Q: The target is a bacterial plasmid stabilization system protein: MKRYQVRMVSDAERDIFEICQYLMNAVSRAKAEQVFTQLEEASKRLANMPERGHFPPELERLGIHEYREIHSGIYRMIYEIAGDGVLIHAVLDSRRDLHDLLFHRLLRDEVA

The starting nanobody, numbered sequentially, is: EVQLVESGGGLVQAGGSLRLSCVASGITSIMLFTAWYRQPPGNERDWVATILYKTTYQADSVKGRFTVSRDNAKNTLYLQMNSLEPEDTATYYCWDLTLRIWGQGTLVTVSS

Modelled complex:
């Protein structure tokens, strides 16, 4: 069984921080802990079978297949598979449109 | 049993520095989401700084003056406090999201 090294970029870590900080302030510490634990468990699952993640519909519609997603509760975890590694790029509420994320994080490549 | 024990508090003059420590014992995994909070006399606990994975976050009131760090080999969280002001006077607590416990606190008094 192939085991991938799972890492997060700084933006993804910040996403998790902001989610948990919001939940602690607006809901409860218990809810923040529950969500953090679920996100941690979801990221660990990517070490074993990262190919089971789906293409985000927003990116698939544009013909972009380098990123995948899995869901953890209401959250989408966006990642790529690179060699023997998995790199998590974003964690966001499923009710958010990926459009802003596309422009500011994932599609930074310039065809020059 | 899991415990968080803060130390390093004391009386310091304005402009001075202190380094707080928080030692975790009885844990079976590393701390990923740990934070410092403080409670000024007669007030509620306020968030001070967090370390999540390898990235740190600080409240605006302490940014540039306080630095949080962690030594995983010692299960210890640190708060380096520089350029202390009288309004930093508070009991400082450490906390970990997944352990869901507080330490007993360590008092910092900043005299003008």

A: All structures and binding outcomes here are computed predictions, not measurements.

Q: What does Y57V+L97I do to the nanobody?

A: Y57 in CDR2 rests against target R14 and F17, and L97 in CDR3 against target A32, E33 and F36. Predicted binding is much weaker, with no reliable pose. Beta-branched side chains may fit poorly, though either mutation could be responsible.

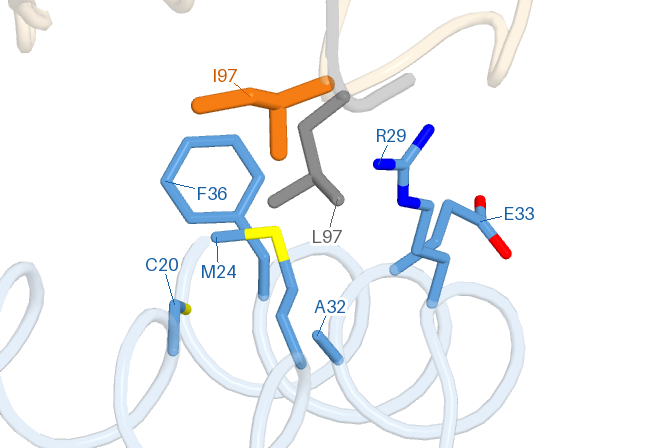
L97I on the parent's pose near target A32, E33 and F36, with the old side chain gray, the new orange and target residues blue. Throughout, dashed lines are the polar contacts of just the one model drawn; the text follows the consensus of the predictions, so the two can differ.

Q: And Y53N+T98N?

A: Y53 contacts target M8, E13 and E40, hydrogen-bonding to E40, while T98 touches target F36. The pair is expected to reduce affinity sharply. No dependable pose emerges; asparagine probably cannot match tyrosine's reach.

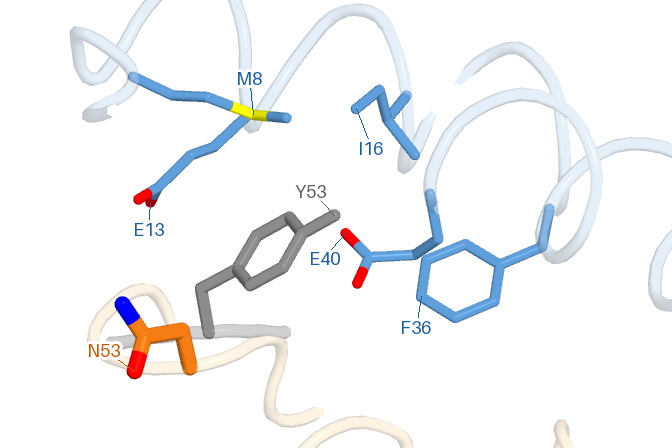
Y53N on the parent's pose near target M8, E13 and E40.

Q: What about Y57M alone?

A: This removes the ring lying against target R14 and F17. It is predicted to destabilize the complex greatly, leaving the pose uncertain. This parent may depend on tyrosine there.

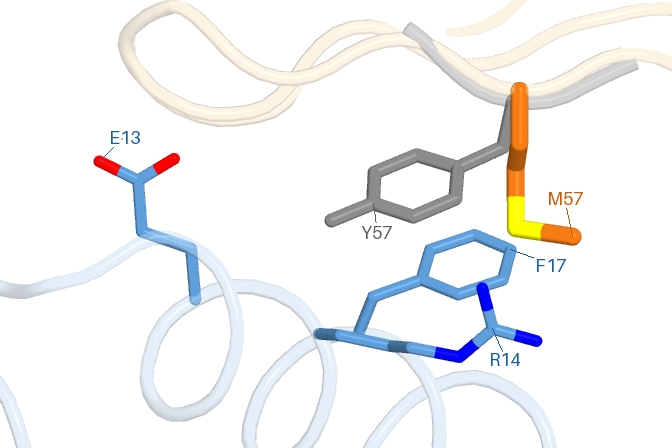
Y57M on the parent's pose near target R14 and F17.

Q: How does L52H+W95N fare?

A: L52 sits among target I16, F17 and F36, and W95 in CDR3 meets target M24 and R29. Predicted binding is far weaker, without a trustworthy pose. Both mutations put polar groups against largely nonpolar surface, a plausible cost.

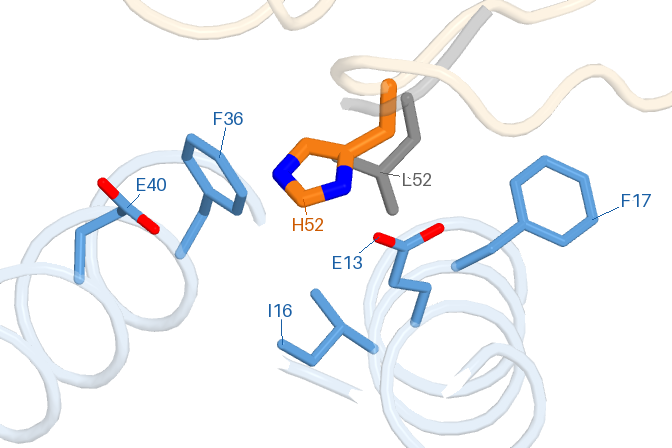
L52H on the parent's pose near target I16, F17 and F36.

Q: What happens with F33W+K54N?

A: F33 in CDR1 nestles against target F17, C20, M24 and F36; K54 only grazes target E13. This candidate is expected to enhance affinity and becomes the parent. Both positions keep their partners, while L97 loses target A32. The larger ring may fill the hydrophobic patch better, but neither mutation is tested alone.

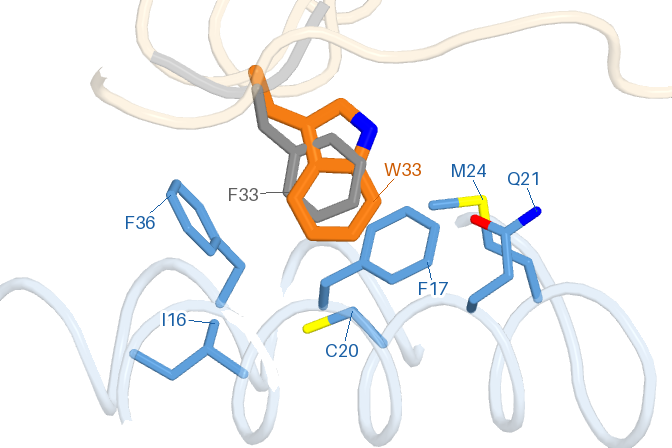
F33W beside target F17, C20, M24 and F36.

Q: What does L52F+Y57F do?

A: L52 contacts target I16, F17 and F36, and Y57 target R14 and F17. Predicted binding is much weaker. The phenylalanines keep those partners and F52 adds target E13, which gains backbone hydrogen bonds with the binder. However, Y53 loses target E40 and W102 loses target R29, so extra bulk at 52 may displace other contacts.

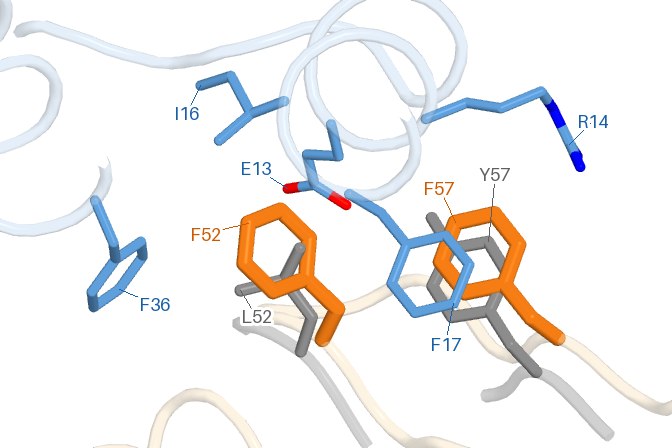
L52F+Y57F beside target E13, R14, I16, F17 and F36.

Q: And Y53K+L97V?

A: Y53 touches target M8, E13 and F36 and hydrogen-bonds to target E40; L97 meets target E33 and F36. A large loss of affinity is expected. The nanobody docks elsewhere, with K53 forming a salt bridge to target E110 and V97 against target L62 and H99. The original site probably loses important packing.

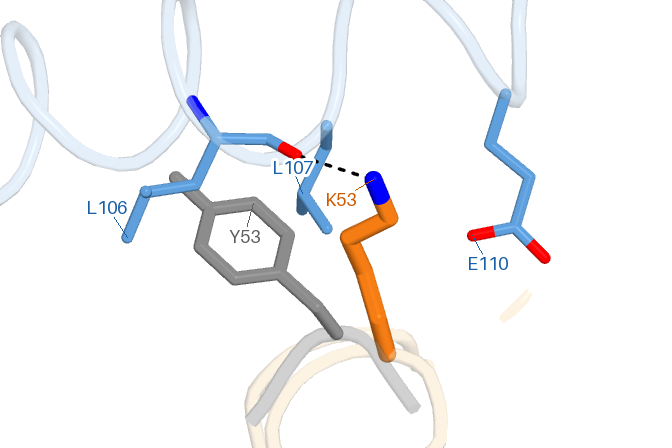
Y53K near target L106, L107 and E110, with the parent laid onto the new pose.

Q: What about T55F?

A: T55 in CDR2 hydrogen-bonds to target E13. The mutation is predicted to stabilize the complex and is carried forward. F55 lies against target E13, R14 and F17, and that broader packing apparently outweighs the hydrogen bond. The pose shifts: binder W33, W47 and T50 leave target F17, W33 gains target A32 and E33, and W47 gains target R29.

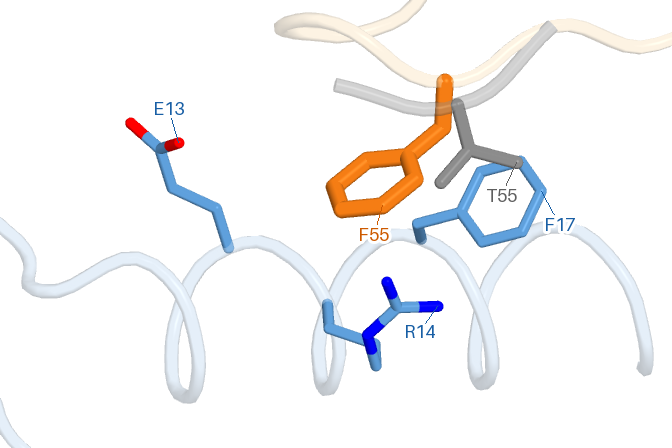
T55F near target E13, R14 and F17, with the parent laid onto the new pose.

Q: How does L52I+Y53F fare?

A: L52 now contacts target F17, C20 and F36, while Y53 touches target E13, I16 and F36 and hydrogen-bonds to E40. Predicted binding is far weaker. In a different pose, I52 keeps only target F36, and F53 moves to target C20, A32, E33 and F36. Altered branching or the missing hydroxyl could be responsible.

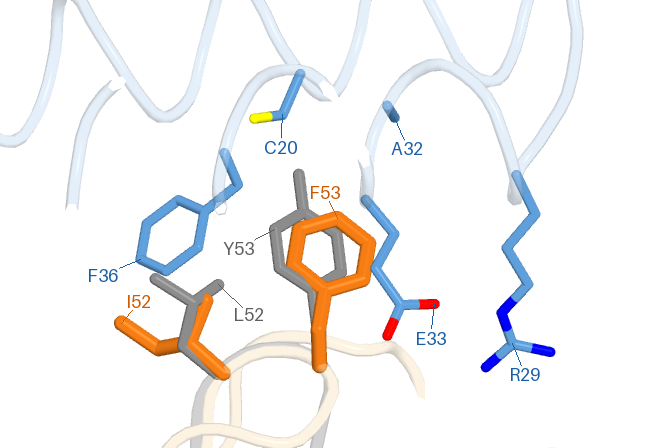
L52I+Y53F near target C20, A32, E33 and F36, with the parent laid onto the new pose.

Q: What happens with Y57M+R100K?

A: Y57 now lies along target F17, C20, Q21 and M24, hydrogen-bonding to the F17 backbone; R100 in CDR3 just brushes target T37. Predicted binding is stronger, making this the parent. M57 contacts target F17, Q21 and M24, and K100 has no lasting partner. Framework Y37 gains target R29, while Y53 loses its hydrogen bond to target E40. Y57M fared badly earlier, so the shifted pose may suit flexible methionine, although R100K could contribute.

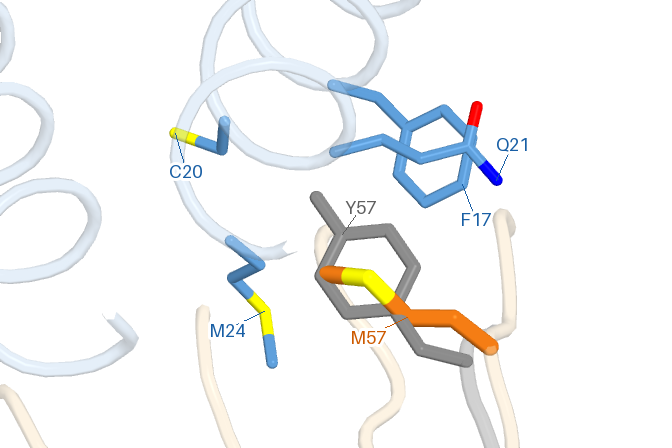
Y57M beside target F17, C20, Q21 and M24.

Q: And Y53V?

A: Y53 still rests on target E13, I16 and F36. The change is predicted to destabilize the complex severely, and no reliable pose remains. Valine is probably too short, suggesting that the ring matters even without its hydrogen bond.

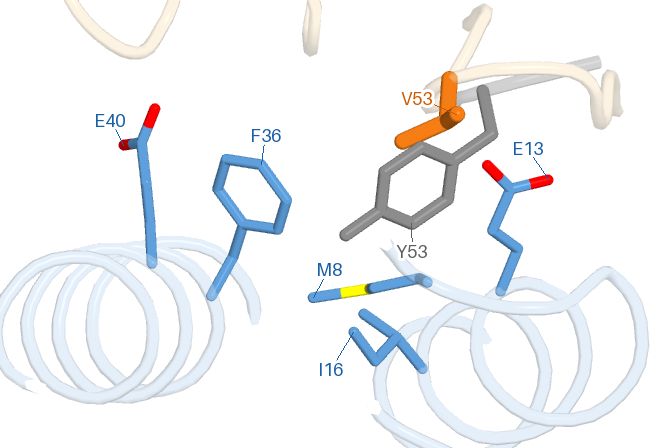
Y53V on the parent's pose near target E13, I16 and F36.

Q: What does L32I+L52E do?

A: L32 in CDR1 touches target F36 and E40, and L52 target F17, C20 and F36. The candidate is expected to reduce affinity greatly. Its pose is uncertain, but burying a carboxylate in a hydrophobic patch is a likely penalty.

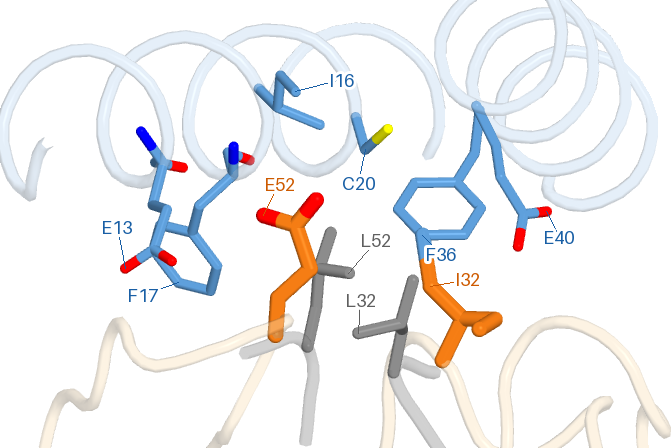
L32I+L52E on the parent's pose near target F17, C20, F36 and E40.

Q: What about W33F+F55Q?

A: W33 spans target C20, M24, A32, E33 and F36; F55 covers target E13, R14 and F17. Predicted binding is much weaker. The pose shifts, F33 keeps only target F36, Q55 loses target E13, and L32 leaves target E40. Reduced aromatic surface probably loosens the fit.

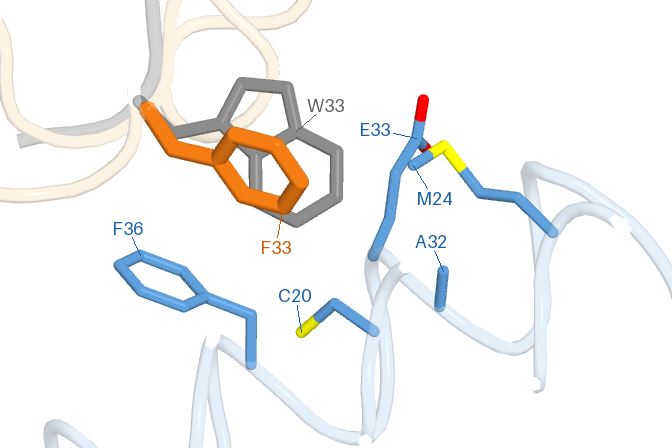
W33F beside target C20, M24, A32, E33 and F36.

Q: How does W33R+T98L fare?

A: W33 fills the patch between target C20 and F36, whereas T98 scarcely reaches that F36. Affinity is expected to fall steeply. R33 retains only target F36 and approaches target K44, which may repel it. L98 meets target E40 and E41, but L32 loses target E40 and M57 loses target Q21.

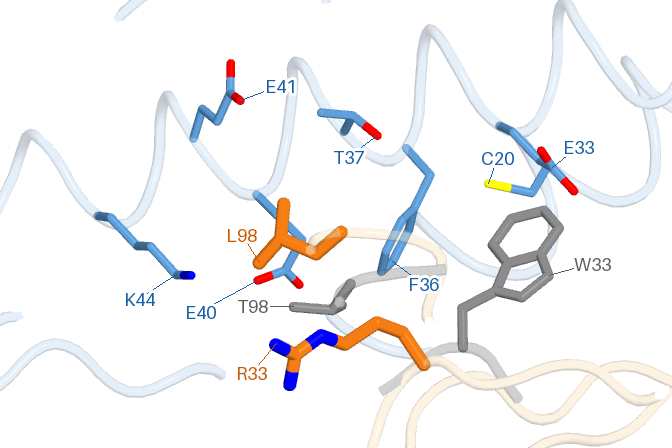
W33R+T98L beside target F36, E40, E41 and K44.

Q: And Y53L+L97G?

A: Y53 leans on target E13, I16 and F36, and L97 on target E33 and F36. Predicted binding is far weaker, with no credible pose. Both mutations remove material around target F36, and glycine may also loosen CDR3.

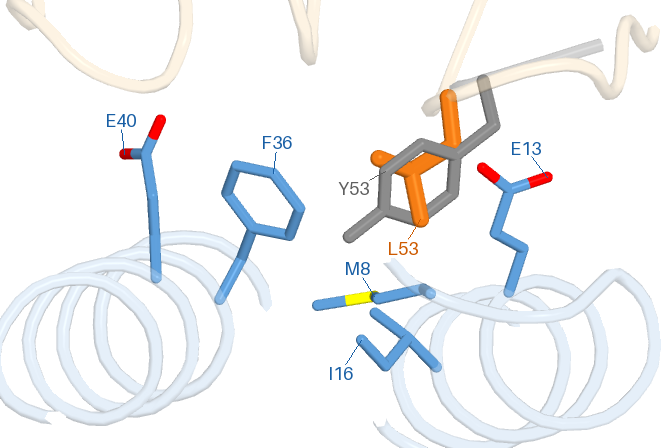
Y53L on the parent's pose near target E13, I16 and F36.

Q: What happens with F55Q+W95K?

A: F55 covers target E13, R14 and F17, while W95 now only skims target E33. The pair is predicted to destabilize the complex strongly, leaving its pose unresolved. Losing the ring at 55 is a plausible cause, though W95 might also support CDR3.

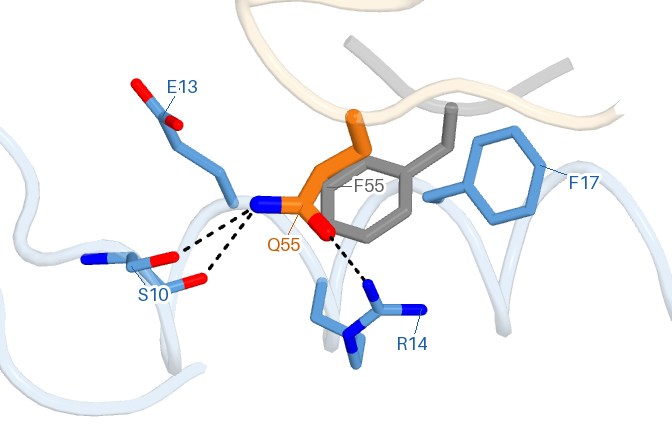
F55Q near target E13, R14 and F17.

Q: What does L97P+T98I do?

A: L97 contacts target E33 and F36, and T98 hardly touches the latter. Predicted binding is weaker. P97 keeps only target E33, to which W95 gains a hydrogen bond, while I98 takes up target F36. These gains apparently fail to offset the lost leucine or proline's backbone constraint.

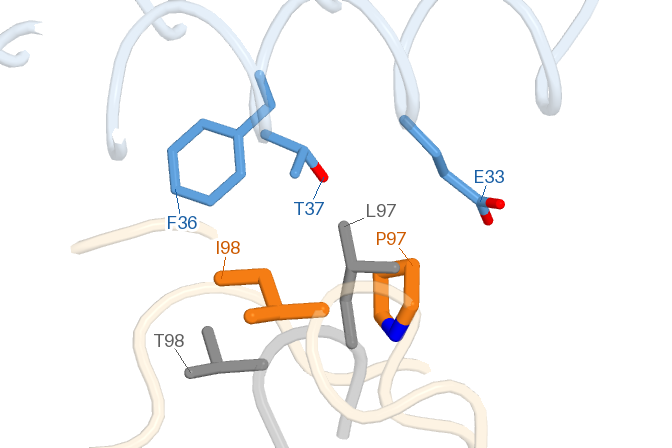
L97P+T98I beside target E33, F36 and T37.

Q: What about W33N+F55G?

A: W33 lies across target C20, M24, A32, E33 and F36, and F55 across target E13, R14 and F17. This is expected to reduce affinity sharply. No reliable pose forms, probably because so much aromatic packing disappears.

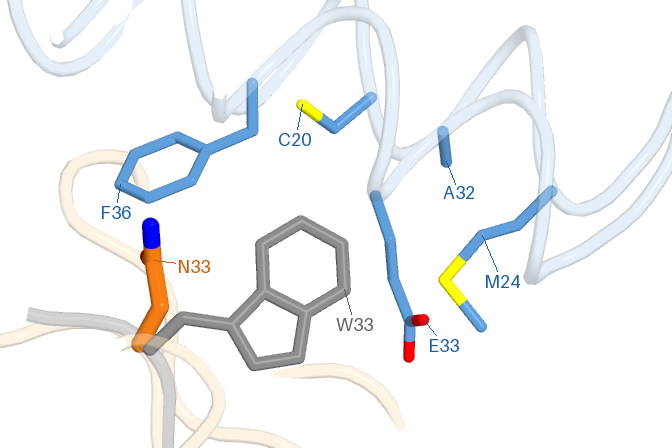
W33N on the parent's pose near target C20, M24, A32, E33 and F36.

Q: Which design is best overall?

A: The one carrying F33W+K54N+T55F+Y57M+R100K has far stronger predicted binding than the start, with a confidently modelled interface: EVQLVESGGGLVQAGGSLRLSCVASGITSIMLWTAWYRQPPGNERDWVATILYNFTMQADSVKGRFTVSRDNAKNTLYLQMNSLEPEDTATYYCWDLTLKIWGQGTLVTVSS

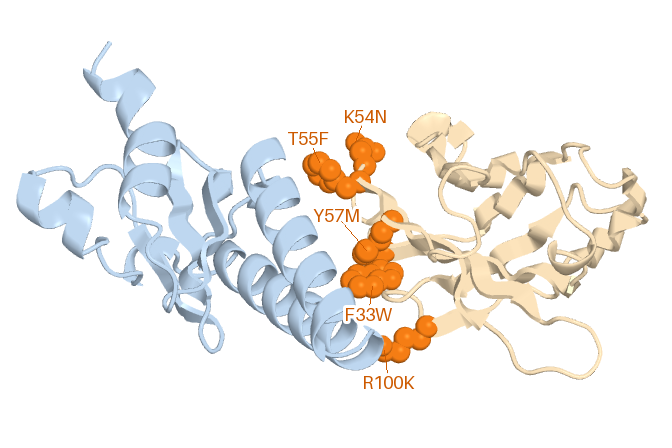
The final complex, with the target pale blue, the binder pale orange and mutated side chains as orange spheres.

Q: What does this target want from a binder?

A: The predictions favor broad nonpolar coverage of the helical face around target F17, C20, M24 and F36. On the binder, that means large aromatics at W33, Y53 and F55, leucines at 32, 52 and 97, and, in the shifted pose, methionine at 57. Framework Y37 and W47 meet target R29, with Y37 hydrogen-bonding to it.

They disfavor shrinking those aromatics, placing charged or small polar residues in the hydrophobic patch, and even conservative swaps at 52. Extra hydrogen bonds do not reliably compensate for lost packing. The clearest evidence is for F55 and Y53, each tested alone; most other preferences are inferred from paired mutations, and position 57 shows that they can depend on the rest of the design.